# A minibinder against a Kineosporia DUF397 protein

Target, a DUF397 domain-containing protein from Kineosporia: MAKNISLAPESEPKDSWRASSACSTLTCVQVLILPDKSEVRLRASHDVSGAVLTFTASEWRAFTTGVRNSEFDV

Starting binder, 82 residues: MSDDDIRVISARGFPTPSGRLLVLVAVRTKRGARGIYLFLLDSPSSAEAIAIDSEDLSERERRRALRLARREARRLWRRRYS

Folding the sequences together gives this model.
Amino acid sequence: MAKNISLAPESEPKDSWRASSACSTLTCVQVLILPDKSEVRLRASHDVSGAVLTFTASEWRAFTTGVRNSEFDV
Amino acid sequence: MSDDDIRVISARGFPTPSGRLLVLVAVRTKRGARGIYLFLLDSPSSAEAIAIDSEDLSERERRRALRLARREARRLWRRRYS
């Protein structure tokens, strides 16, 4: 029996997904900015599950502020 | 692979402007491999996640690490919003 057809996890506009220029590995976080929807989406480039986190614009601004303030350092 | 081989070493939750919880969970195996998971929770039963650093984990370790991280993220949700 063939595996179920997985919906391509990247059915959104693929040309807009970007990774940081600081990323040097194959396992980078990618970001899709959708100004028309006031959304930002994140995915892991190597994740075959197709998981995507969707932030509202205000959530994204709060997240990036936290990043700049070292609130999420590991 | 058992839970004894993978431990949560950090778990932090941050409320979002829309009333969700952003959770960052870091795990480590006994051999020193690390995984970092990001969750955006809107209920105790819903936990969208991405692995922002899991390159050093095997596929089996990634599955178990995700389960552990999700359990921890849900625990943080319950503490904040129970």

The binder lays four strands across a hydrophobic target surface that includes Val29, Leu42, Leu53, Phe55, Phe63, Phe72 and Val74. At one rim, binder Thr16, Ser18 and Arg20 gather around target Glu59; elsewhere, a binder loop reaches target Thr27 and His46.

All structures and outcomes here are computed, and none is confirmed by experiment. Each variant is made from the best design so far, called the parent.

## The binder's sheet and its polar rim

Variant p.Phe14Met with p.Ser18Tyr has decreased predicted affinity relative to the parent. In the parent, Phe14 on strand 1 rests against target Glu71 and Phe72, and loop residue Ser18 hydrogen-bonds to target Glu59. The variant has no reliable pose, but a bulky tyrosine may be unable to reproduce serine's short bond.

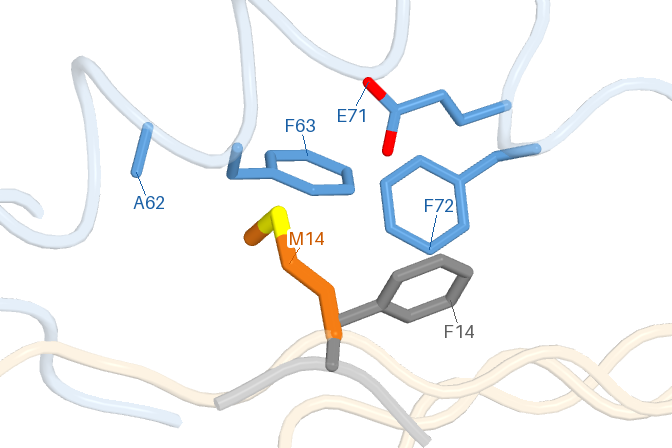
Change p.Phe14Met, with the old side chain gray, the new one orange, and target Ala62, Phe63, Glu71 and Phe72 blue. In every panel, a dashed line is a polar contact in that particular model; the discussion ignores those that don't recur across predictions.

The pair p.Leu22Phe and p.Ile50Leu is a predicted loss for binding. Leu22 on strand 2 normally nestles among target Phe55, Phe63 and Phe72, while Ile50 on strand 4 meets target Leu42, Arg43, Ala51 and Leu53. Both replacements are hydrophobic, yet the complex becomes uncertain, suggesting that shape matters at one or both sites.

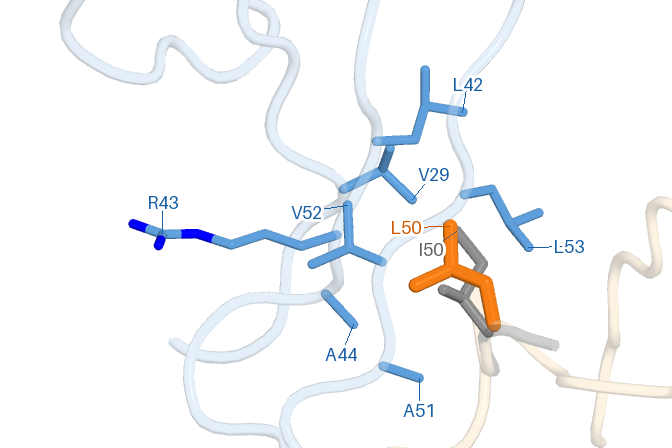
Change p.Ile50Leu among target Leu42, Arg43, Ala51 and Leu53.

Combining p.Arg20Tyr and p.Ile52Tyr seems to hurt predicted binding badly. The parent's Arg20, on strand 2, forms a salt bridge with target Glu59 and a hydrogen bond to the backbone of target Thr54; Ile52 on strand 4 touches target Val29. No dependable pose emerges. Losing the positive charge is a plausible cause, as is crowding at position 52.

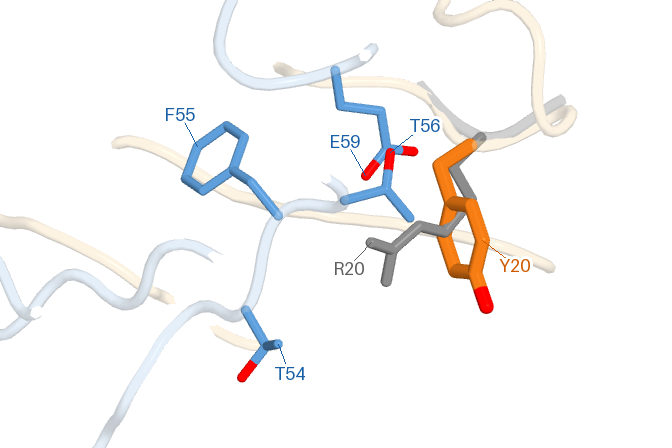
Change p.Arg20Tyr, laid onto the parent's pose, near target Thr54 and Glu59.

## Strand 4 and the hydrophobic face

Grafting p.Ala49Gly and p.Ala51Pro onto the parent improves its modelled grip on the target. Loop position 49 only grazes target Ala51 and Leu53, before and after. On strand 4, the binder's Ala51 scarcely reaches target Ala44 and His46, whereas proline sits against target Ala44 and Asp47. The ring may add packing and stiffen the backbone, although the two changes are not separated. Binder Glu55 loses its hydrogen bond to target Thr27. Both changes carry forward.

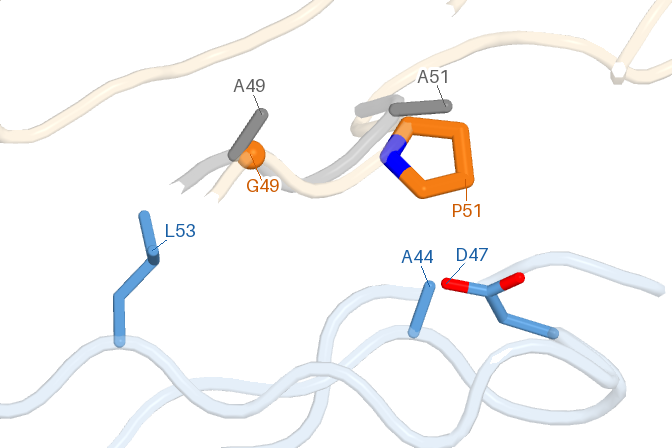
Changes p.Ala51Pro and p.Ala49Gly beside target Ala44, Asp47 and Leu53.

Predicted affinity following p.Leu40Ala and p.Pro51Ala turns out much lower. The changes remove the new proline and shorten Leu40, which covers target Leu53 and Phe55 from strand 3. The binder can no longer be placed with confidence. Since the starting design docks with alanine at 51, the missing leucine probably contributes.

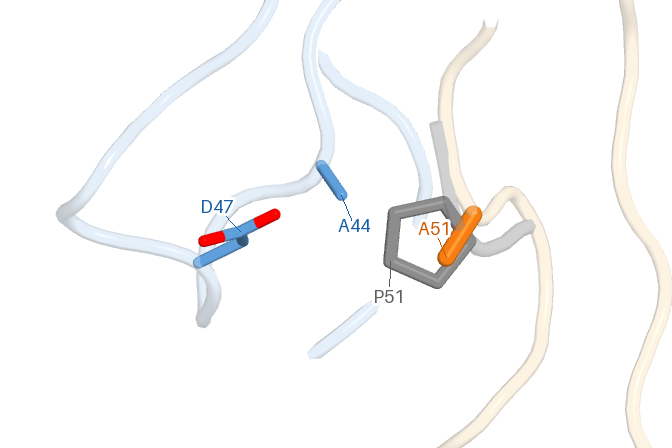
Change p.Pro51Ala next to target Ala44 and Asp47.

The p.Ile36Leu, p.Glu48Leu and p.Ile50Gln variant looks, by prediction, like a far worse binder than the parent. Ile36 on strand 3 ordinarily contacts target Val74, and loop residue Glu48 merely brushes the target. With no trustworthy pose the cause is open, but a polar amide may be poorly satisfied in Ile50's place beside target Leu42 and Leu53.

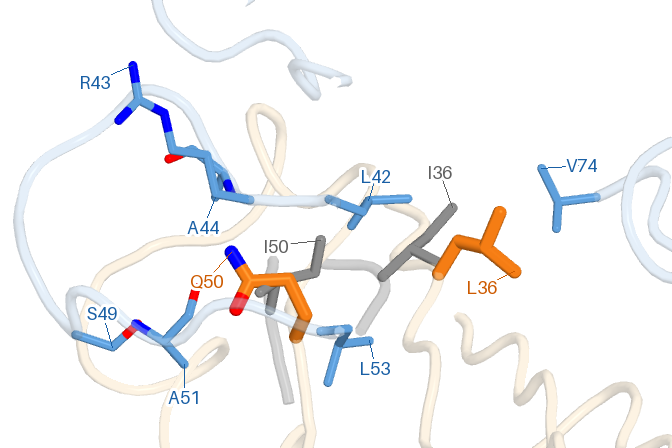
Changes p.Ile50Gln and p.Ile36Leu with target Leu42, Arg43, Leu53 and Val74.

Variant p.Gly13Gln, p.Phe14Met and p.Ile50Val has increased predicted affinity relative to the parent. Position 13 makes no lasting target contact in either form. Phe14 touches only target Phe72 in this parent, while flexible Met14 also reaches target Ala62 and Phe63. Val50 keeps isoleucine's partners and adds target Ala44, and binder Ala26 now meets target Val74, perhaps because the sheet settles closer. Methionine also appeared in the unfavorable pairing with Tyr18, so it cannot simply take the credit. All three changes are kept.

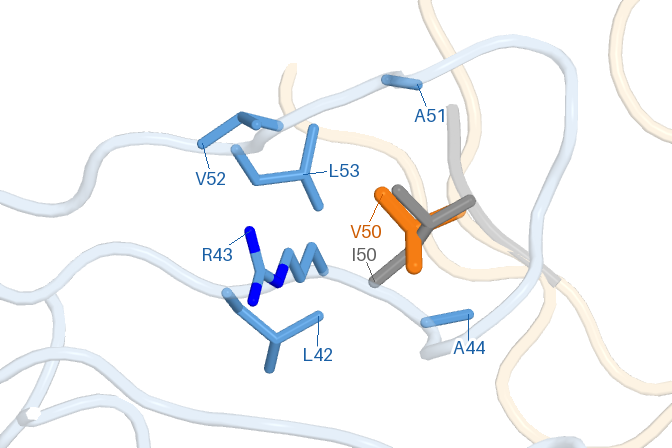
Change p.Ile50Val among target Leu42, Arg43, Ala44, Ala51 and Leu53.

## Around the target's helix and loops

The pair p.Arg20Lys and p.Arg34Phe is a large predicted loss for binding. Lys20 keeps the charge but hardly reaches target Thr54 and Glu59, giving up arginine's hydrogen bond and salt bridge. Position 34 on strand 3 loses a faint touch on target Val74. Binder Thr16 also loses its bond to target Glu59, Ser18 its packing there, and Glu55 its contact with target Thr25. Arginine's longer reach and forked tip may organize this rim in a way charge alone cannot.

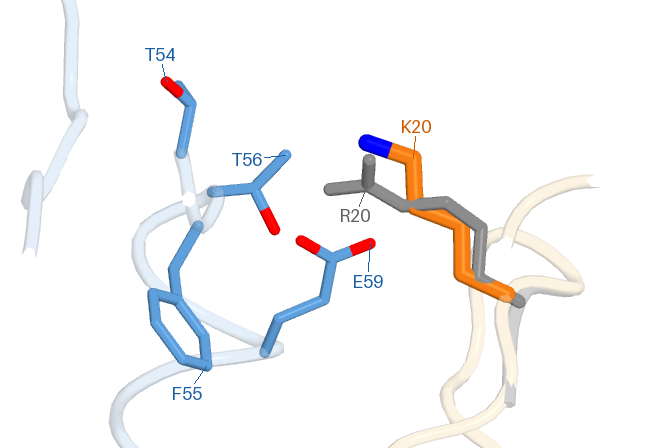
Change p.Arg20Lys facing target Thr54, Phe55, Thr56 and Glu59.

Combining p.Met14Trp and p.Arg20Met seems to hurt predicted binding severely, and leaves no credible pose. Methionine cannot supply Arg20's polar bonds, and tryptophan may be too large for Met14's place against target Ala62, Phe63 and Phe72.

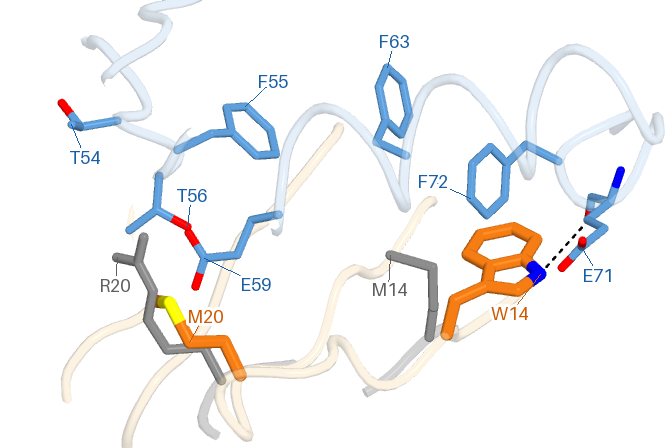
Changes p.Met14Trp and p.Arg20Met with target Thr54, Glu59, Phe63 and Phe72.

Grafting p.Arg12Tyr and p.Leu22Ala onto the parent greatly loosens its modelled grip. The parent's Arg12, on strand 1, lies along target Phe72 and bonds to the backbone of target Asp73. The variant's placement is uncertain, but tyrosine may miss that bond, and alanine at 22 would likely leave a hollow against the target's phenylalanines.

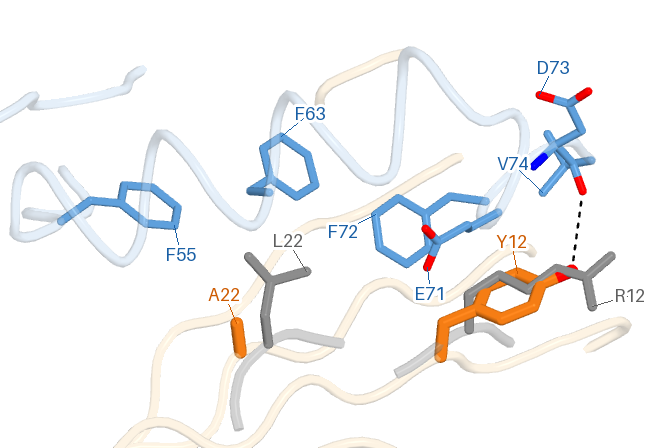
Changes p.Arg12Tyr and p.Leu22Ala near target Phe55, Phe63, Phe72 and Asp73.

Predicted affinity following p.Pro17Asp and p.Glu55Asp turns out higher. Both positions lie in binder loops. Pro17 leans on target Ser58 and Glu59; Asp17 instead hydrogen-bonds to that serine, despite the glutamate's like charge nearby, and binder Ser18 stops packing against the glutamate. Where Glu55 only rests on target Thr25, Asp55 hydrogen-bonds to target Thr25 and Thr27, including the latter's backbone. The shorter acid seems well spaced for this loop, though either change could supply the gain. Both pass into the parent.

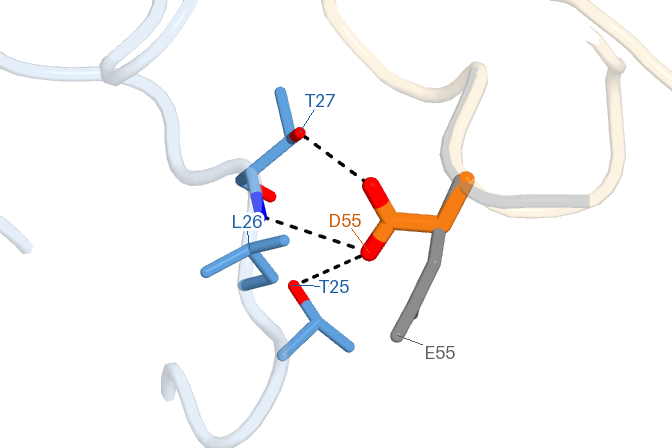
Change p.Glu55Asp beside target Thr25, Leu26 and Thr27.

## The central strands and the strand 4 edge

The p.Leu38Met, p.Leu40Lys and p.Glu48Asp variant is modelled as a worse binder than the parent. On strand 3, Met38 retains leucine's contacts with target Leu42, Leu53 and Phe63, and loop position 48 stays marginal. Lys40 trades packing against target Leu53 and Phe55 for bonds to target Glu59 and the Thr54 backbone. Meanwhile binder Arg20 loses its bond to that backbone, and Asp17 and Ser18 lose theirs to target Ser58 and Glu59. The lysine appears to compete with an existing network.

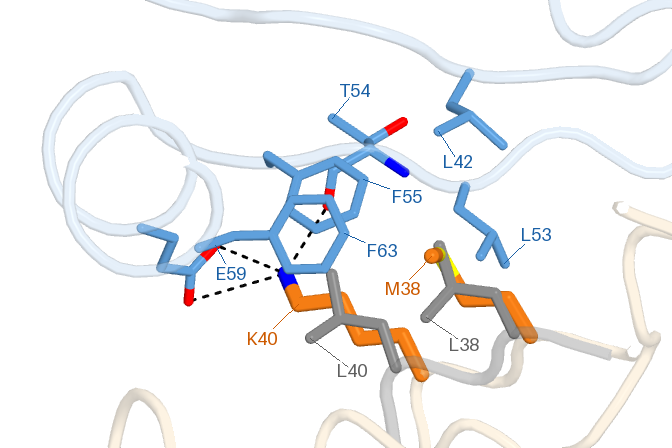
Changes p.Leu38Met and p.Leu40Lys with target Leu42, Leu53, Thr54 and Glu59.

Variant p.Pro51Arg, p.Asp55Glu and p.Glu59Trp has decreased predicted affinity relative to the parent. Arg51 hydrogen-bonds to target His46 but gives up proline's packing, and Glu55 finds no stable partner, again suggesting that length matters at the target's threonine loop. The binder's own Glu59, in helix 1, only skims target Val48, and tryptophan there makes no consistent contact.

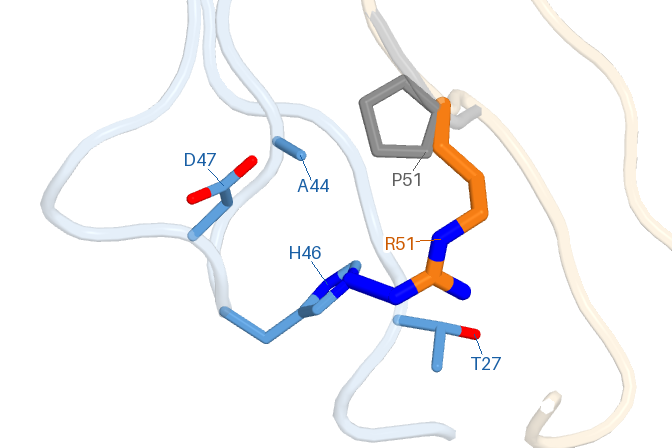
Change p.Pro51Arg near target Ala44, His46 and Asp47.

Together, p.Arg20Tyr, p.Leu24Asn and p.Ile52Val are a large predicted loss for binding. The variant removes Arg20's salt bridge, puts a polar group where Leu24 on strand 2 covers target Phe72 and Val74, and trims the side chain facing target Val29. No reliable complex is available to distinguish these possible costs.

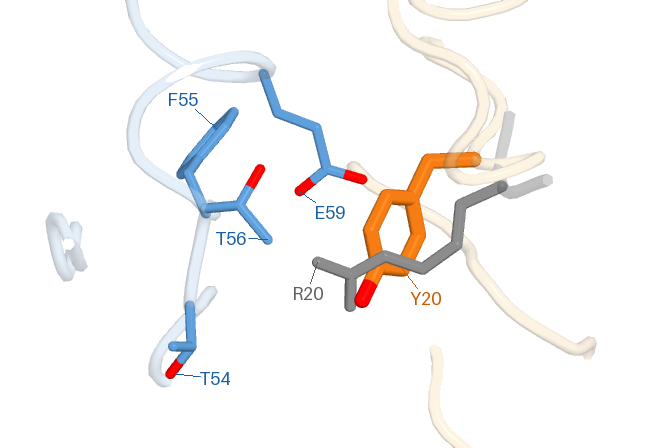
Change p.Arg20Tyr, overlaid on the parent's pose, with target Thr54, Phe55, Thr56 and Glu59.

Combining p.Leu22Met and p.Leu38Glu seems to hurt predicted binding greatly. Both leucines face the hydrophobic center of the site, sharing target Phe63. The new pose is unresolved, but burying a carboxylate beside target Leu42 and Leu53 is probably more costly than the mild change to methionine.

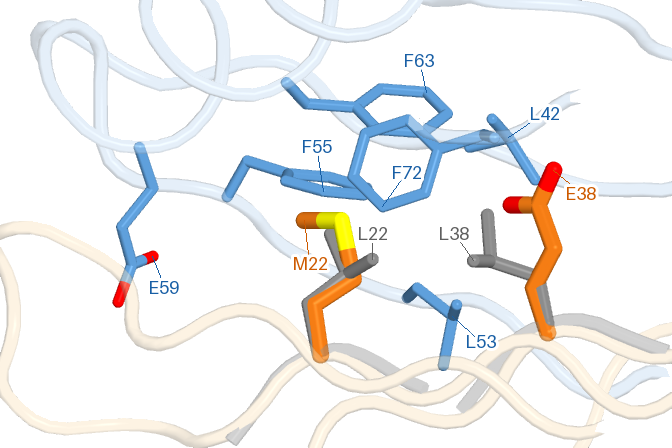
Changes p.Leu38Glu and p.Leu22Met, laid onto the parent's pose, among target Leu42, Leu53, Phe55 and Phe63.

Grafting p.Leu40Thr and p.Ile52Leu onto the parent sharply loosens its computed grip. Thr40 still touches target Leu53 but no longer reaches target Phe55, while Leu52 keeps the contact with target Val29. Binder Leu22 also parts from target Phe72, and Leu38 from target Leu42, so small changes in shape may unseat the wider sheet.

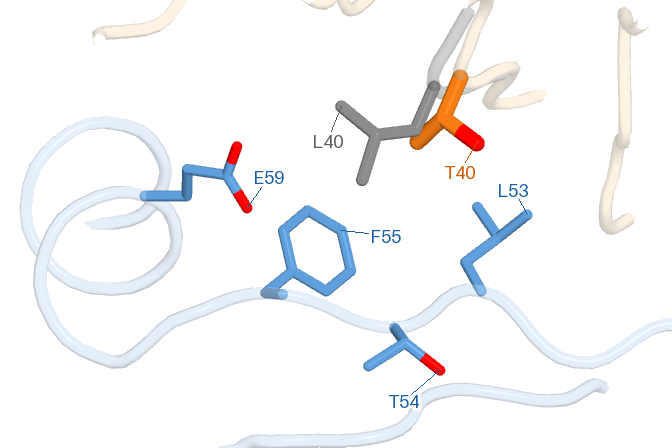
Change p.Leu40Thr beside target Leu53, Thr54, Phe55 and Glu59.

Predicted affinity following p.Leu38Ala, p.Gly49Val and p.Asp55Leu turns out much lower, with no convincing pose. Alanine would likely fall short of Leu38's hydrophobic partners, and leucine cannot make Asp55's side-chain bonds to target Thr25 and Thr27. Gly49 has little target contact, though valine could strain its loop.

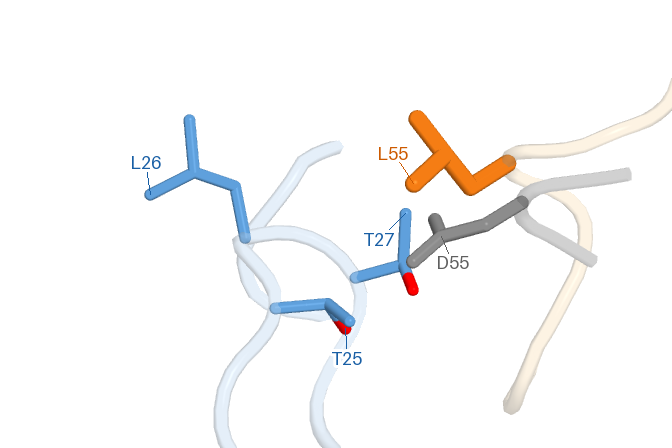
Change p.Asp55Leu at target Thr25, Leu26 and Thr27.

The p.Asp17Glu and p.Val50Trp variant looks, by prediction, like a far worse binder than the parent. Its position on the target is uncertain. Lengthening Asp17 could disturb the bond to target Ser58, but a likelier problem is fitting an indole into valine's space among target Leu42, Ala44 and Leu53.

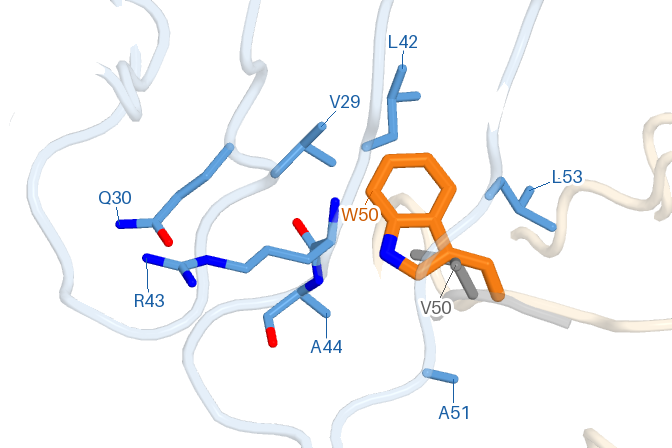
Change p.Val50Trp among target Val29, Leu42, Arg43, Ala44 and Leu53.

Variant p.Phe39Tyr with p.Val50Phe has greatly decreased predicted affinity relative to the parent. Position 39 on strand 3 loses a glancing contact with target Leu53. Phe50 keeps valine's partners except target Ala51, but binder Leu38 separates from target Leu42 and Phe63, and Pro51 from target Ala44. The larger ring may act as a wedge that lifts its neighbors away.

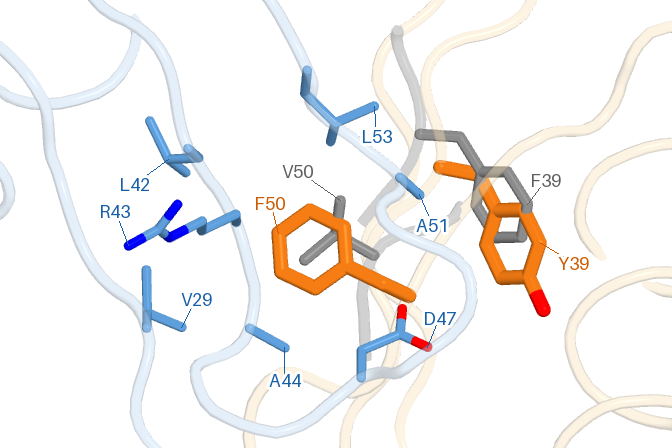
Changes p.Val50Phe and p.Phe39Tyr with target Leu42, Ala44, Ala51 and Leu53.

## The whole interface

The best design carries p.Gly13Gln, p.Phe14Met, p.Pro17Asp, p.Ala49Gly, p.Ile50Val, p.Ala51Pro and p.Glu55Asp. It is predicted to bind far better than the start, and its interface is modelled with confidence.

Final binder: MSDDDIRVISARQMPTDSGRLLVLVAVRTKRGARGIYLFLLDSPSSAEGVPIDSDDLSERERRRALRLARREARRLWRRRYS

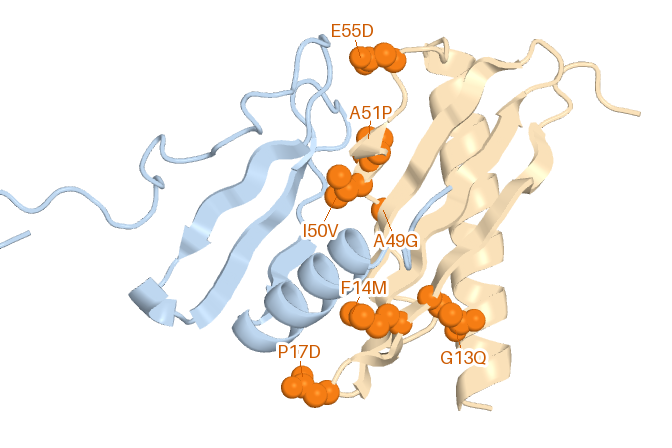
The final complex, with the target pale blue, the binder pale orange and side chains that differ from the start as orange spheres.

The predictions favor a binder face of medium-sized hydrophobic side chains. Leu22, Leu24, Leu38 and Leu40 cover the target's leucines and phenylalanines, Met14 reaches toward its helix, and Ile36 meets its Val74. On strand 4, they favor a compact, branched Val50 followed by Pro51 and Ile52.

At the rims, the favored polar residues have a particular reach. Binder Arg20 spans target Glu59 and the Thr54 backbone, supported by Thr16 and Ser18. Binder Asp17 bonds to target Ser58, Arg12 to the backbone of target Asp73, and Asp55 to target Thr25 and Thr27.

Because every variant combines changes, advice on single positions is an inference. The predictions argue against replacing binder Arg20, even with lysine; putting small, polar or charged residues in place of the central leucines; placing an aromatic ring at 50; and exchanging Asp55 for a longer acid or a nonpolar side chain.